# Side-chain swaps in a minibinder against a Heteroconchia dioxygenase-domain protein

The starting design is a 63-residue minibinder with three helices, set against a group of strands and their flanking loops on the target, an intradiol ring-cleavage dioxygenases domain-containing protein from Heteroconchia. All structures and binding effects here are computed predictions, not laboratory measurements.

Target sequence: MSISYFILGCWLLNEVSAYQDRSCKPTSADILGPYYYPNVPRRRQICERDRAFHQQRHLLVEGRVMDETCRPLSGARIEVWQADADGHYLFKDMCRGHFYTQIRGNYAFLTLRPGKYSTDPTGRLFRPAHIHFRVVAPDHDILVTQMYFDGDSSLGVNDSCSTCSSDHPDLVVSTHEMCADESGKYCIDIAHFDLVLRRGSGVDVVKDVDDSLPELLDMAKEGK

Starting binder: MKVNGYDFKEIIAILILNDPDDGELSPETERLLDSDDPEDREKLRKIFRAAFADYIERFVLGR

Here is the predicted structure of the unmutated complex.
């Protein structure tokens, strides 16, 4: 019996050590930018009104919203907005939407790859292609961030936005092709983007978001 | 996990797109997603193929 206790003790120490790293790092925040609008349509096909939507390859963005213990956050509200395929924020509702995470914390939406655009008066510097996210869940800080695409020459120091977080690796995703079959005829690009929220007590809305947002969310939940 | 050459996350994403209102999966689909039973995995593949075909008809071909 003494040998059995010794072996069990070593085994338990190894298991405890392995489980100590069950943490998820909060996703890096980014700026809200000048094109955020509240009260966007509830939909998961956000660029459907762009004429390019039926002419260009689609981008499917999927992921999970989680807390800092890597547990899924069901019913989290996600707002997304982006430039159209030509790099313009043309219409209030163009390439914008909101939706909620499912029971496993999962979300998905269909879009087009956003165009790059220049905010530099000389036209030498561009914003990298990006999709804005605003993520709200009860008892958590509001996350405002941007998703970027790996391989964009405008990332980081080349970004026309010096205060943006396009140098943060957790915001830069690769895309992967998914096709209907081996023929390769019908394909879309898929981006995986997980979002980790920081727990907040007393709901202190982040300063770069409208203080009226909790009231808007309550009104939206009530639906009538 | 792969089903018919597609990643599990890709399958979930396509299934969500088939419900344009709120994207709630059916209880049977939720059960299939968690199953390692080969028969259940084949049922999930059939659901995925149908969902992707519907996506092609609606959003690629505009029908």
């Amino acid at each position: 019996m003494s040998i059995s206790y010794f072996i069990l003790g070593c085994w338990l120490l190894n298991e405890v050590s392995a489980y100590q790293d069950r943490s998820c790092k909060p996703t890096s925040a980014d700026i809200l930018g000048p094109y955020y609008y509240p009260n966007v349509p509830r939909r998961r096909q956000i660029c459907e009104r762009d004429r390019a939507f039926h002419q260009q390859r689609h981008l499917l963005v999927e992921g999970r919203v989680m807390d800092e213990t890597c547990r899924p956050l069901s019913g989290a509200r996600i707002e997304v907005w982006q430039a159209d395929a030509d790099g313009h924020y043309l219409f209030k509702d163009m390439c914008r939407g909101h939706f909620y995470t499912q029971i496993r914390g999962n979300y998905a939406f269909l879009t087009l790859r956003p165009g790059k655009y220049s905010t530099d008066p000389t036209g030498r510097l561009f914003r990298p292609a990006h999709i804005h996210f605003r993520v709200v869940a009860p008892d958590h800080d509001i996350l405002v961030t941007q998703m970027y695409f790996d391989g964009d020459s405008s990332l980081g120091v080349n970004d026309s936005c010096s205060t943006c977080s396009s140098d943060h690796p957790d915001l830069v995703v690769s895309t992967h092709e998914m096709c209907a079959d081996e023929s390769g005829k019908y394909c879309i690009d898929i981006a995986h983007f997980d979002l980790v929220l920081r727990r907040g007590s007393g709901v202190d809305v982040v300063k770069d978001v409208d203080d009226s947002l909790p009231e808007l969310l309550d009104m939206a939940k009530e639906g009538k | 996990m792969k089903v018919n050459g597609y990643d599990f996350k890709e399958i979930i994403a396509i299934l969500i797109l088939n419900d344009p209102d709120d994207g709630e999966l059916s209880p049977e689909t939720e059960r299939l997603l968690d199953s390692d039973d080969p028969e259940d995995r084949e049922k999930l593949r059939k659901i995925f193929r149908a969902a992707f075909a519907d996506y092609i008809e609606r959003f690629v071909l505009g029908r």

Helix 1 lies across the strands, with binder Ala13 against target Leu60 and Glu62, and binder Ile16 and Leu17 reaching target Ala108 and Leu110, respectively. Helix 2 offers Glu30 and Asp34 as salt-bridge partners for target Arg104. On helix 3, Tyr55 and Phe59 meet target Leu110, while Ile56 and Val60 rest against target Tyr186.

Each candidate is built on, and compared with, the current lead, meaning the best design up to that point.

## Tyr6Phe

If Tyr6Phe is made, predicted binding is better than for the starting design. The tyrosine, in a binder loop, lies against target Met178, Cys179 and Ala180 and hydrogen-bonds to the backbone there. Phenylalanine lacks the hydroxyl and keeps only the Met178 contact. Perhaps the hydroxyl costs more to pull out of water than its bonds repay, but the contacts alone don't explain the gain. This becomes the current lead.

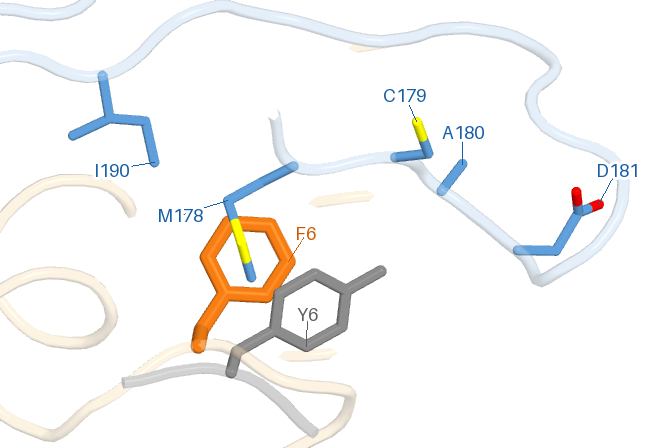
Tyr6Phe, with the old side chain gray, the new one orange, and target residues including Met178, Cys179 and Ala180 blue. Here and below, any dashes link polar atoms that lie close in one sampled model; the text counts only contacts that most of the models share.

## Glu24Asn

Given Glu24Asn, the candidate is expected to surpass the current lead in binding. Both side chains only graze target Gln102 from a binder loop, so the main chemical change is a lost negative charge. Elsewhere, binder Asn4 gains a hydrogen bond to the backbone of target Ala180, and binder Phe6 reaches target Ile188. The benefit may be indirect, and Asn24 is carried forward.

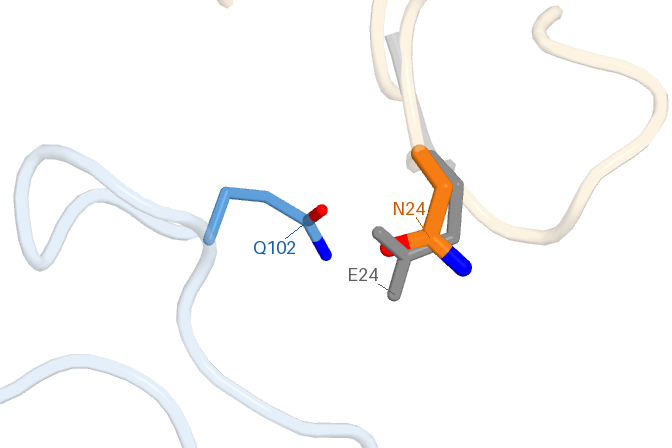
Glu24Asn beside target Gln102.

## Asn24Tyr

With Asn24Tyr, the modelled association seems to deteriorate. The larger ring engages target Gln102 no more than asparagine does. Binder Phe6 meanwhile loses target Ile188 and Ile190, while other binder residues gather against target Met178, which suggests a less favorable seating. Asn24 stays.

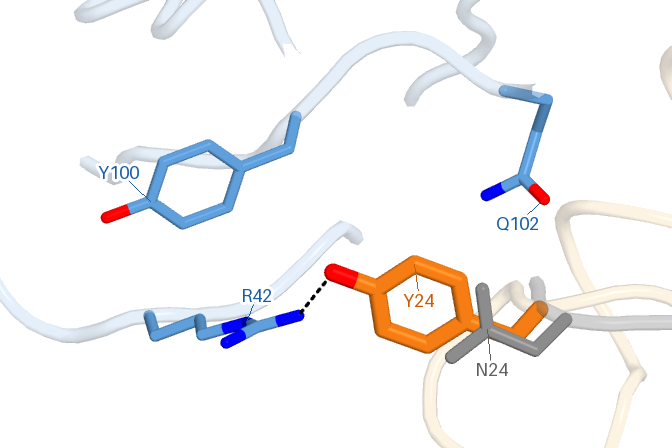
Asn24Tyr with target Arg42, Tyr100 and Gln102.

## Asp22Gln and Phe59Glu

If Asp22Gln and Phe59Glu are made together, binding is predicted to be far poorer. In the binder loop, neutral Gln22 gives up the aspartate's salt bridges to target Arg42 and Arg44. On helix 3, Glu59 hydrogen-bonds to target Gln45 but loses target Phe53 and puts a charge against the nonpolar target Leu110. Either swap could account for the loss, and neither is kept.

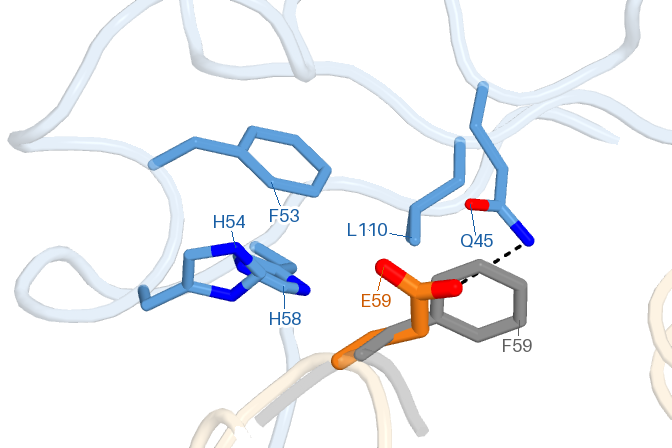
Phe59Glu among target Gln45, Phe53, His54, His58 and Leu110.

## Leu33Phe

Given Leu33Phe, expected binding falls far short of the current lead. Leucine on helix 2 rests against target Arg104, whereas phenylalanine hardly reaches it, and binder Phe6 loses target Ile188 and Ile190. A rigid ring may fit poorly here and disturb how the helices sit. Leu33 is retained.

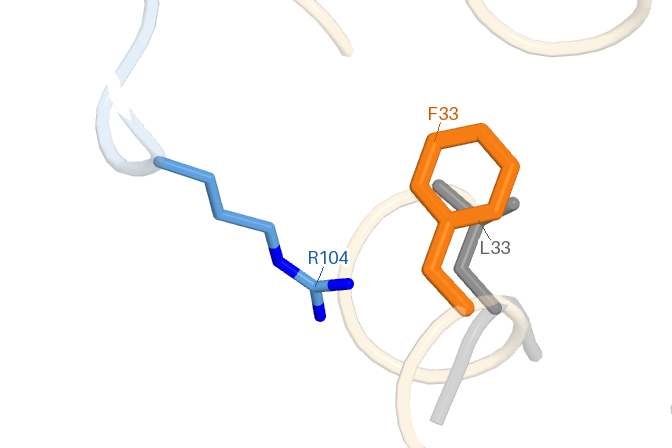
Leu33Phe next to target Arg104.

## Gly62Asn

With Gly62Asn, the predicted association weakens. Glycine near the binder's C-terminus only brushes target His54. Asparagine makes fuller contact, although binder Phe6 loses target Ile188. The tail may need glycine's backbone freedom more than the added contact, and the swap is dropped.

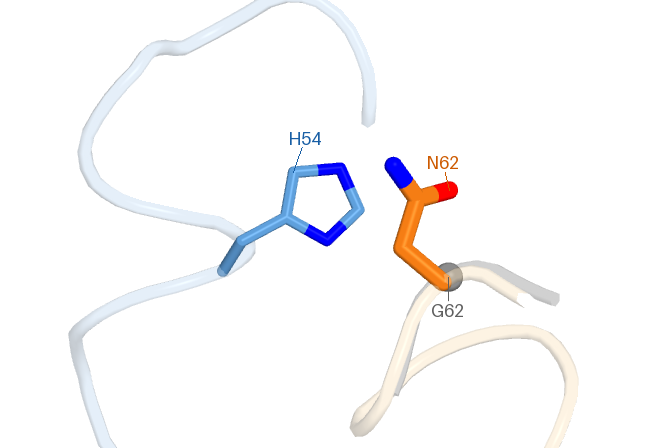
Gly62Asn beside target His54.

## Ile16His

If Ile16His is made, binding is expected to be poorer. Isoleucine on helix 1 sits against target Arg44 and Gln102. Histidine contacts target Gln102, Tyr107 and Ala108, and trades the packing against Arg44 for a backbone hydrogen bond. A polar ring probably suits this spot less than a branched hydrocarbon does, even with new neighbors. Ile16 stays.

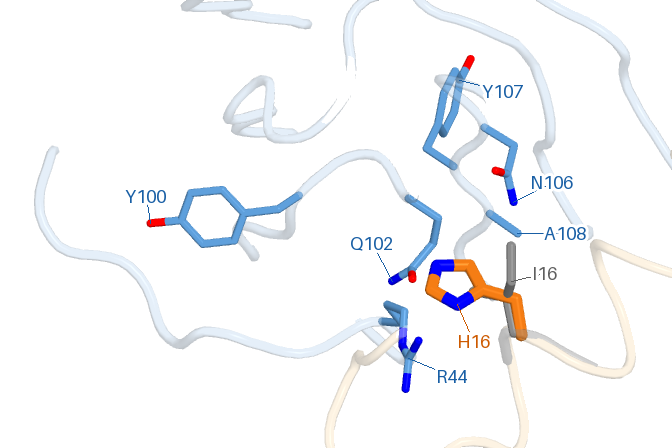
Ile16His with target Arg44, Gln102, Tyr107 and Ala108.

## Ala13Arg

Given Ala13Arg, the candidate is expected to bind far less well than the current lead. Alanine on helix 1 tucks against target Glu62, which might look like an invitation for a salt bridge. The arginine variant cannot be placed reliably on the target, however, so it has no contacts to interpret. Lack of room is a plausible cause, and Ala13 remains.

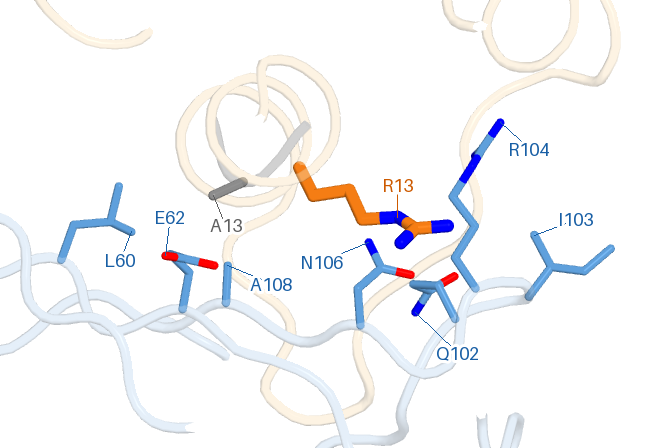
Ala13Arg laid onto the earlier design's pose, with target Leu60, Glu62, Asn106 and Ala108.

## Lys9Arg

With Lys9Arg, the modelled association seems to improve. Lysine on helix 1 lies against target Glu62 and His192. Arginine keeps both, adding salt bridges to target Glu62 and Asp194 and a hydrogen bond to His192. Its broad guanidinium group may suit this acidic patch better than lysine's amine does. This candidate becomes the current lead.

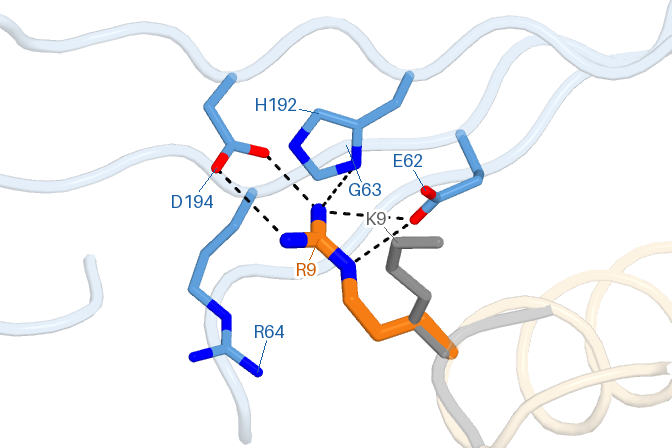
Lys9Arg with target Glu62, Arg64, His192 and Asp194.

## Asp19Leu

If Asp19Leu is made, binding is predicted to be better. Aspartate in the loop after helix 1 has no stable partner on the target, while leucine settles against target Arg44. Arginine has a hydrocarbon stem as well as a charged tip, which may explain why a nonpolar neighbor works. Binder Glu10 and Ile14 also pick up target Met178, though binder Asp22 loses its salt bridge to target Arg42. Leu19 is carried forward.

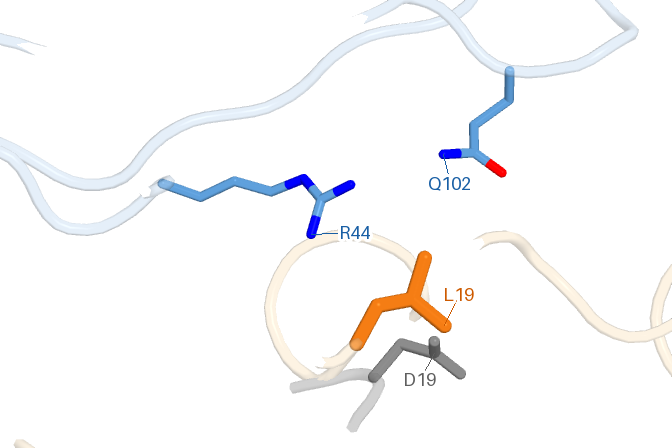
Asp19Leu with target Arg44 and Gln102.

## Asn24Phe and Phe59Tyr

Given Asn24Phe and Phe59Tyr, the candidate is expected to roughly equal the current lead in binding. Binder Phe24 replaces a hydrogen bond to target Gln102 with packing. Binder Tyr59 keeps the ring's contacts with target Gln45, Phe53 and Leu110, hydrogen-bonds to Gln45 and reaches target Glu48. The swaps may each be neutral or may cancel, and neither is adopted.

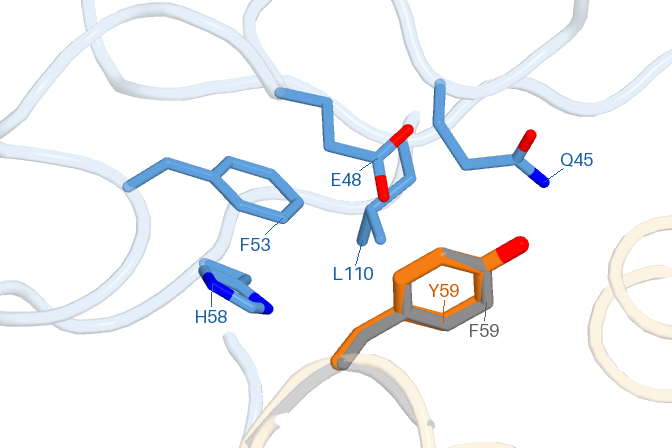
Phe59Tyr among target Gln45, Glu48, Phe53 and Leu110.

## Val3Ile and Phe8Lys

With Val3Ile and Phe8Lys, the computed association improves. Binder loop position 3 has no lasting target contact before or after. On helix 1, Phe8 only skims target Arg104, and lysine puts a like charge near it, which would normally be unfavorable. The contacts don't explain this result, and neither swap can be credited alone. Both enter the current lead.

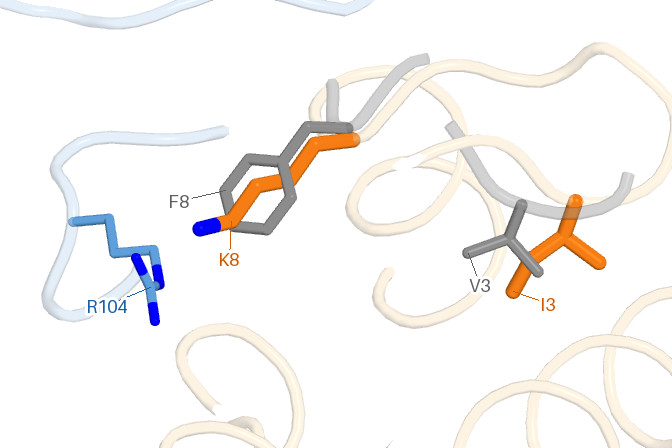
Phe8Lys and Val3Ile, shown with target Arg104.

## Arg9Ser

If Arg9Ser is made, predicted binding is comparable. Serine gives up the salt bridges to target Glu62 and Asp194 but hydrogen-bonds to Glu62. This qualifies the Lys9Arg result: a well-placed polar bond to Glu62 may matter more than positive charge itself. The current lead keeps Arg9.

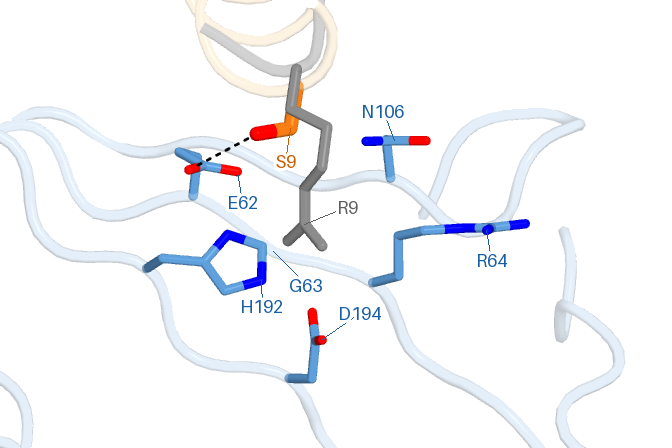
Arg9Ser with target Glu62, His192 and Asp194.

## Leu25Ala

Given Leu25Ala, the candidate is expected to fall short of the current lead in binding. This binder loop residue keeps its backbone hydrogen bond to target Gln102 and even gains contact with target Ile103. However, backbone hydrogen bonds from binder Gly23 to target Arg44 and from binder Glu30 to target Arg104 disappear. Leucine may help shape the loop, and it stays.

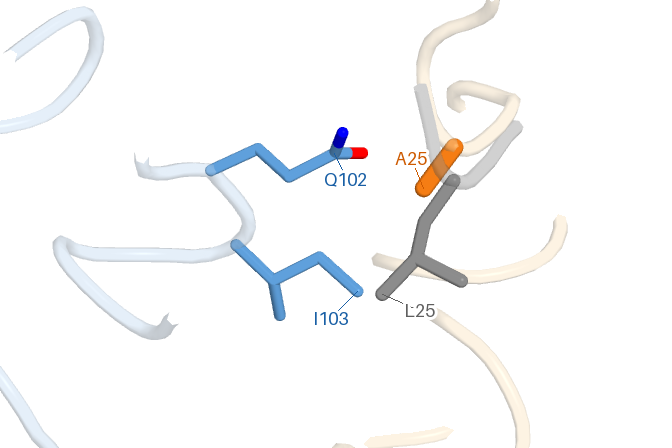
Leu25Ala beside target Gln102 and Ile103.

## Phe59Leu

With Phe59Leu, the modelled association seems to hold. Leucine on helix 3 still covers target Gln45, Phe53 and Leu110, though it loses target Glu48 and a backbone hydrogen bond to target His54. Nonpolar bulk appears to be enough here, even without a ring. With nothing gained, Phe59 remains.

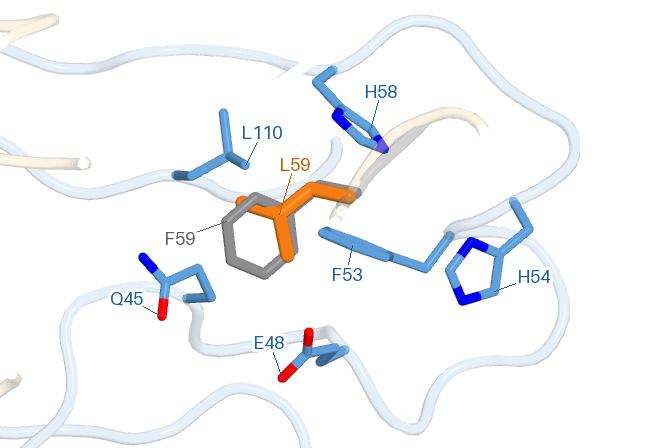
Phe59Leu among target Gln45, Glu48, Phe53, His54 and Leu110.

## Glu30Val

If Glu30Val is made, binding is expected to be much the same. Valine on helix 2 keeps the contact with target Ile103 but loses both the salt bridge and the backbone hydrogen bond to target Arg104. That pairing seems dispensable, perhaps because binder Asp34 also serves the same arginine. The current lead is unchanged.

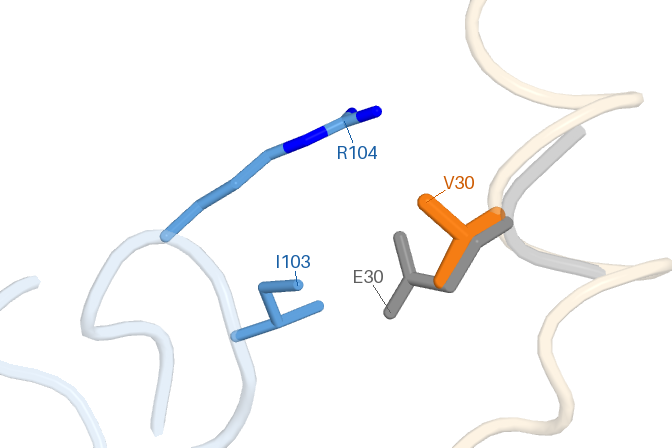
Glu30Val with target Ile103 and Arg104.

## Leu25Tyr and Ile56Arg

Given Leu25Tyr and Ile56Arg, predicted binding falls far below the current lead. Binder Tyr25 leans on target Gln102 but no longer makes the backbone hydrogen bond to it. On helix 3, Arg56 still meets target Tyr186, now with a flexible, charged side chain in place of a compact, nonpolar one. A disturbed loop, a poorer match to Tyr186 or both could be responsible. Both swaps are discarded.

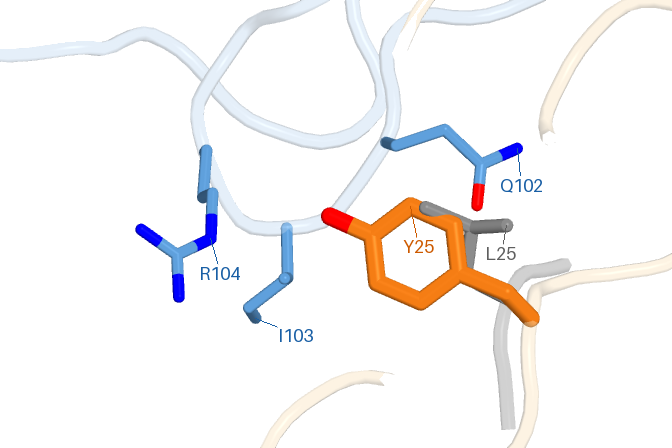
Leu25Tyr with target Gln102, Ile103 and Arg104.

## Ala13Val

With Ala13Val, the modelled association deteriorates sharply. Valine touches target Leu60 and Ala108 as well as Glu62, but its helix 1 neighbors pay for it: Glu10, Ile12 and Ile14 lose target Ile190, Asn106 and Leu60, respectively. Together with Ala13Arg, this suggests that extra bulk keeps the helix from lying close to the strands. Ala13 stays.

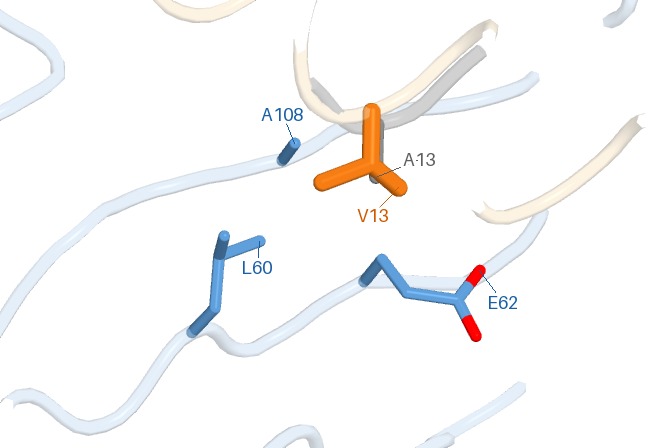
Ala13Val with target Leu60, Glu62 and Ala108.

## The best design and what the target favors

The best design overall is the candidate that adds Val3Ile and Phe8Lys to Tyr6Phe, Glu24Asn, Lys9Arg and Asp19Leu. It is predicted to bind far better than the starting design, and its interface is modelled with confidence.

Final binder: MKINGFDKREIIAILILNLPDDGNLSPETERLLDSDDPEDREKLRKIFRAAFADYIERFVLGR

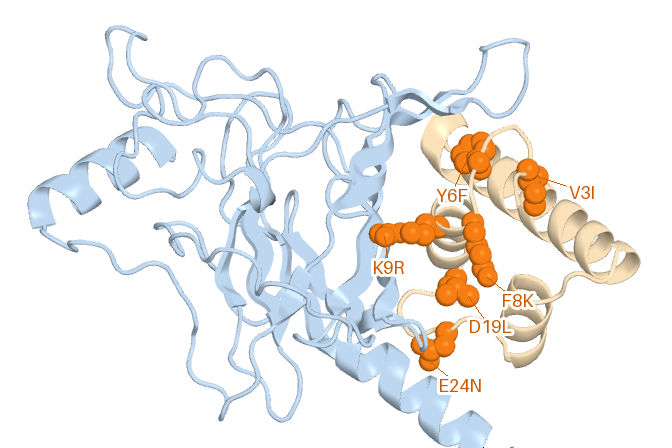
The final complex, with the target pale blue, the binder pale orange and side chains that differ from the start as orange spheres.

Above all, the predictions favor a helix 1 that lies close to the target's strands. That means a small alanine at binder position 13, isoleucine over histidine at 16, and a side chain at 9 that bonds to target Glu62, with arginine and serine faring alike. Nearby, binder position 6 does better with phenylalanine than tyrosine against target Met178.

In the loop after helix 1, they favor Leu19 against target Arg44, asparagine at 24 beside target Gln102, and leucine at 25. On helix 2, Leu33 suits target Arg104, while position 30 can do without its charge. On helix 3, position 59 accepts phenylalanine or leucine against target Phe53 and Leu110.

The predictions argue against enlarging binder position 13, putting phenylalanine at 33, trimming Leu25 or replacing Gly62 with asparagine. Charges at binder positions 56 and 59 and the loss of Asp22 are also suspect, though each appears only in a paired swap. On this target, an added local contact seems worth little if it unseats the residues around it.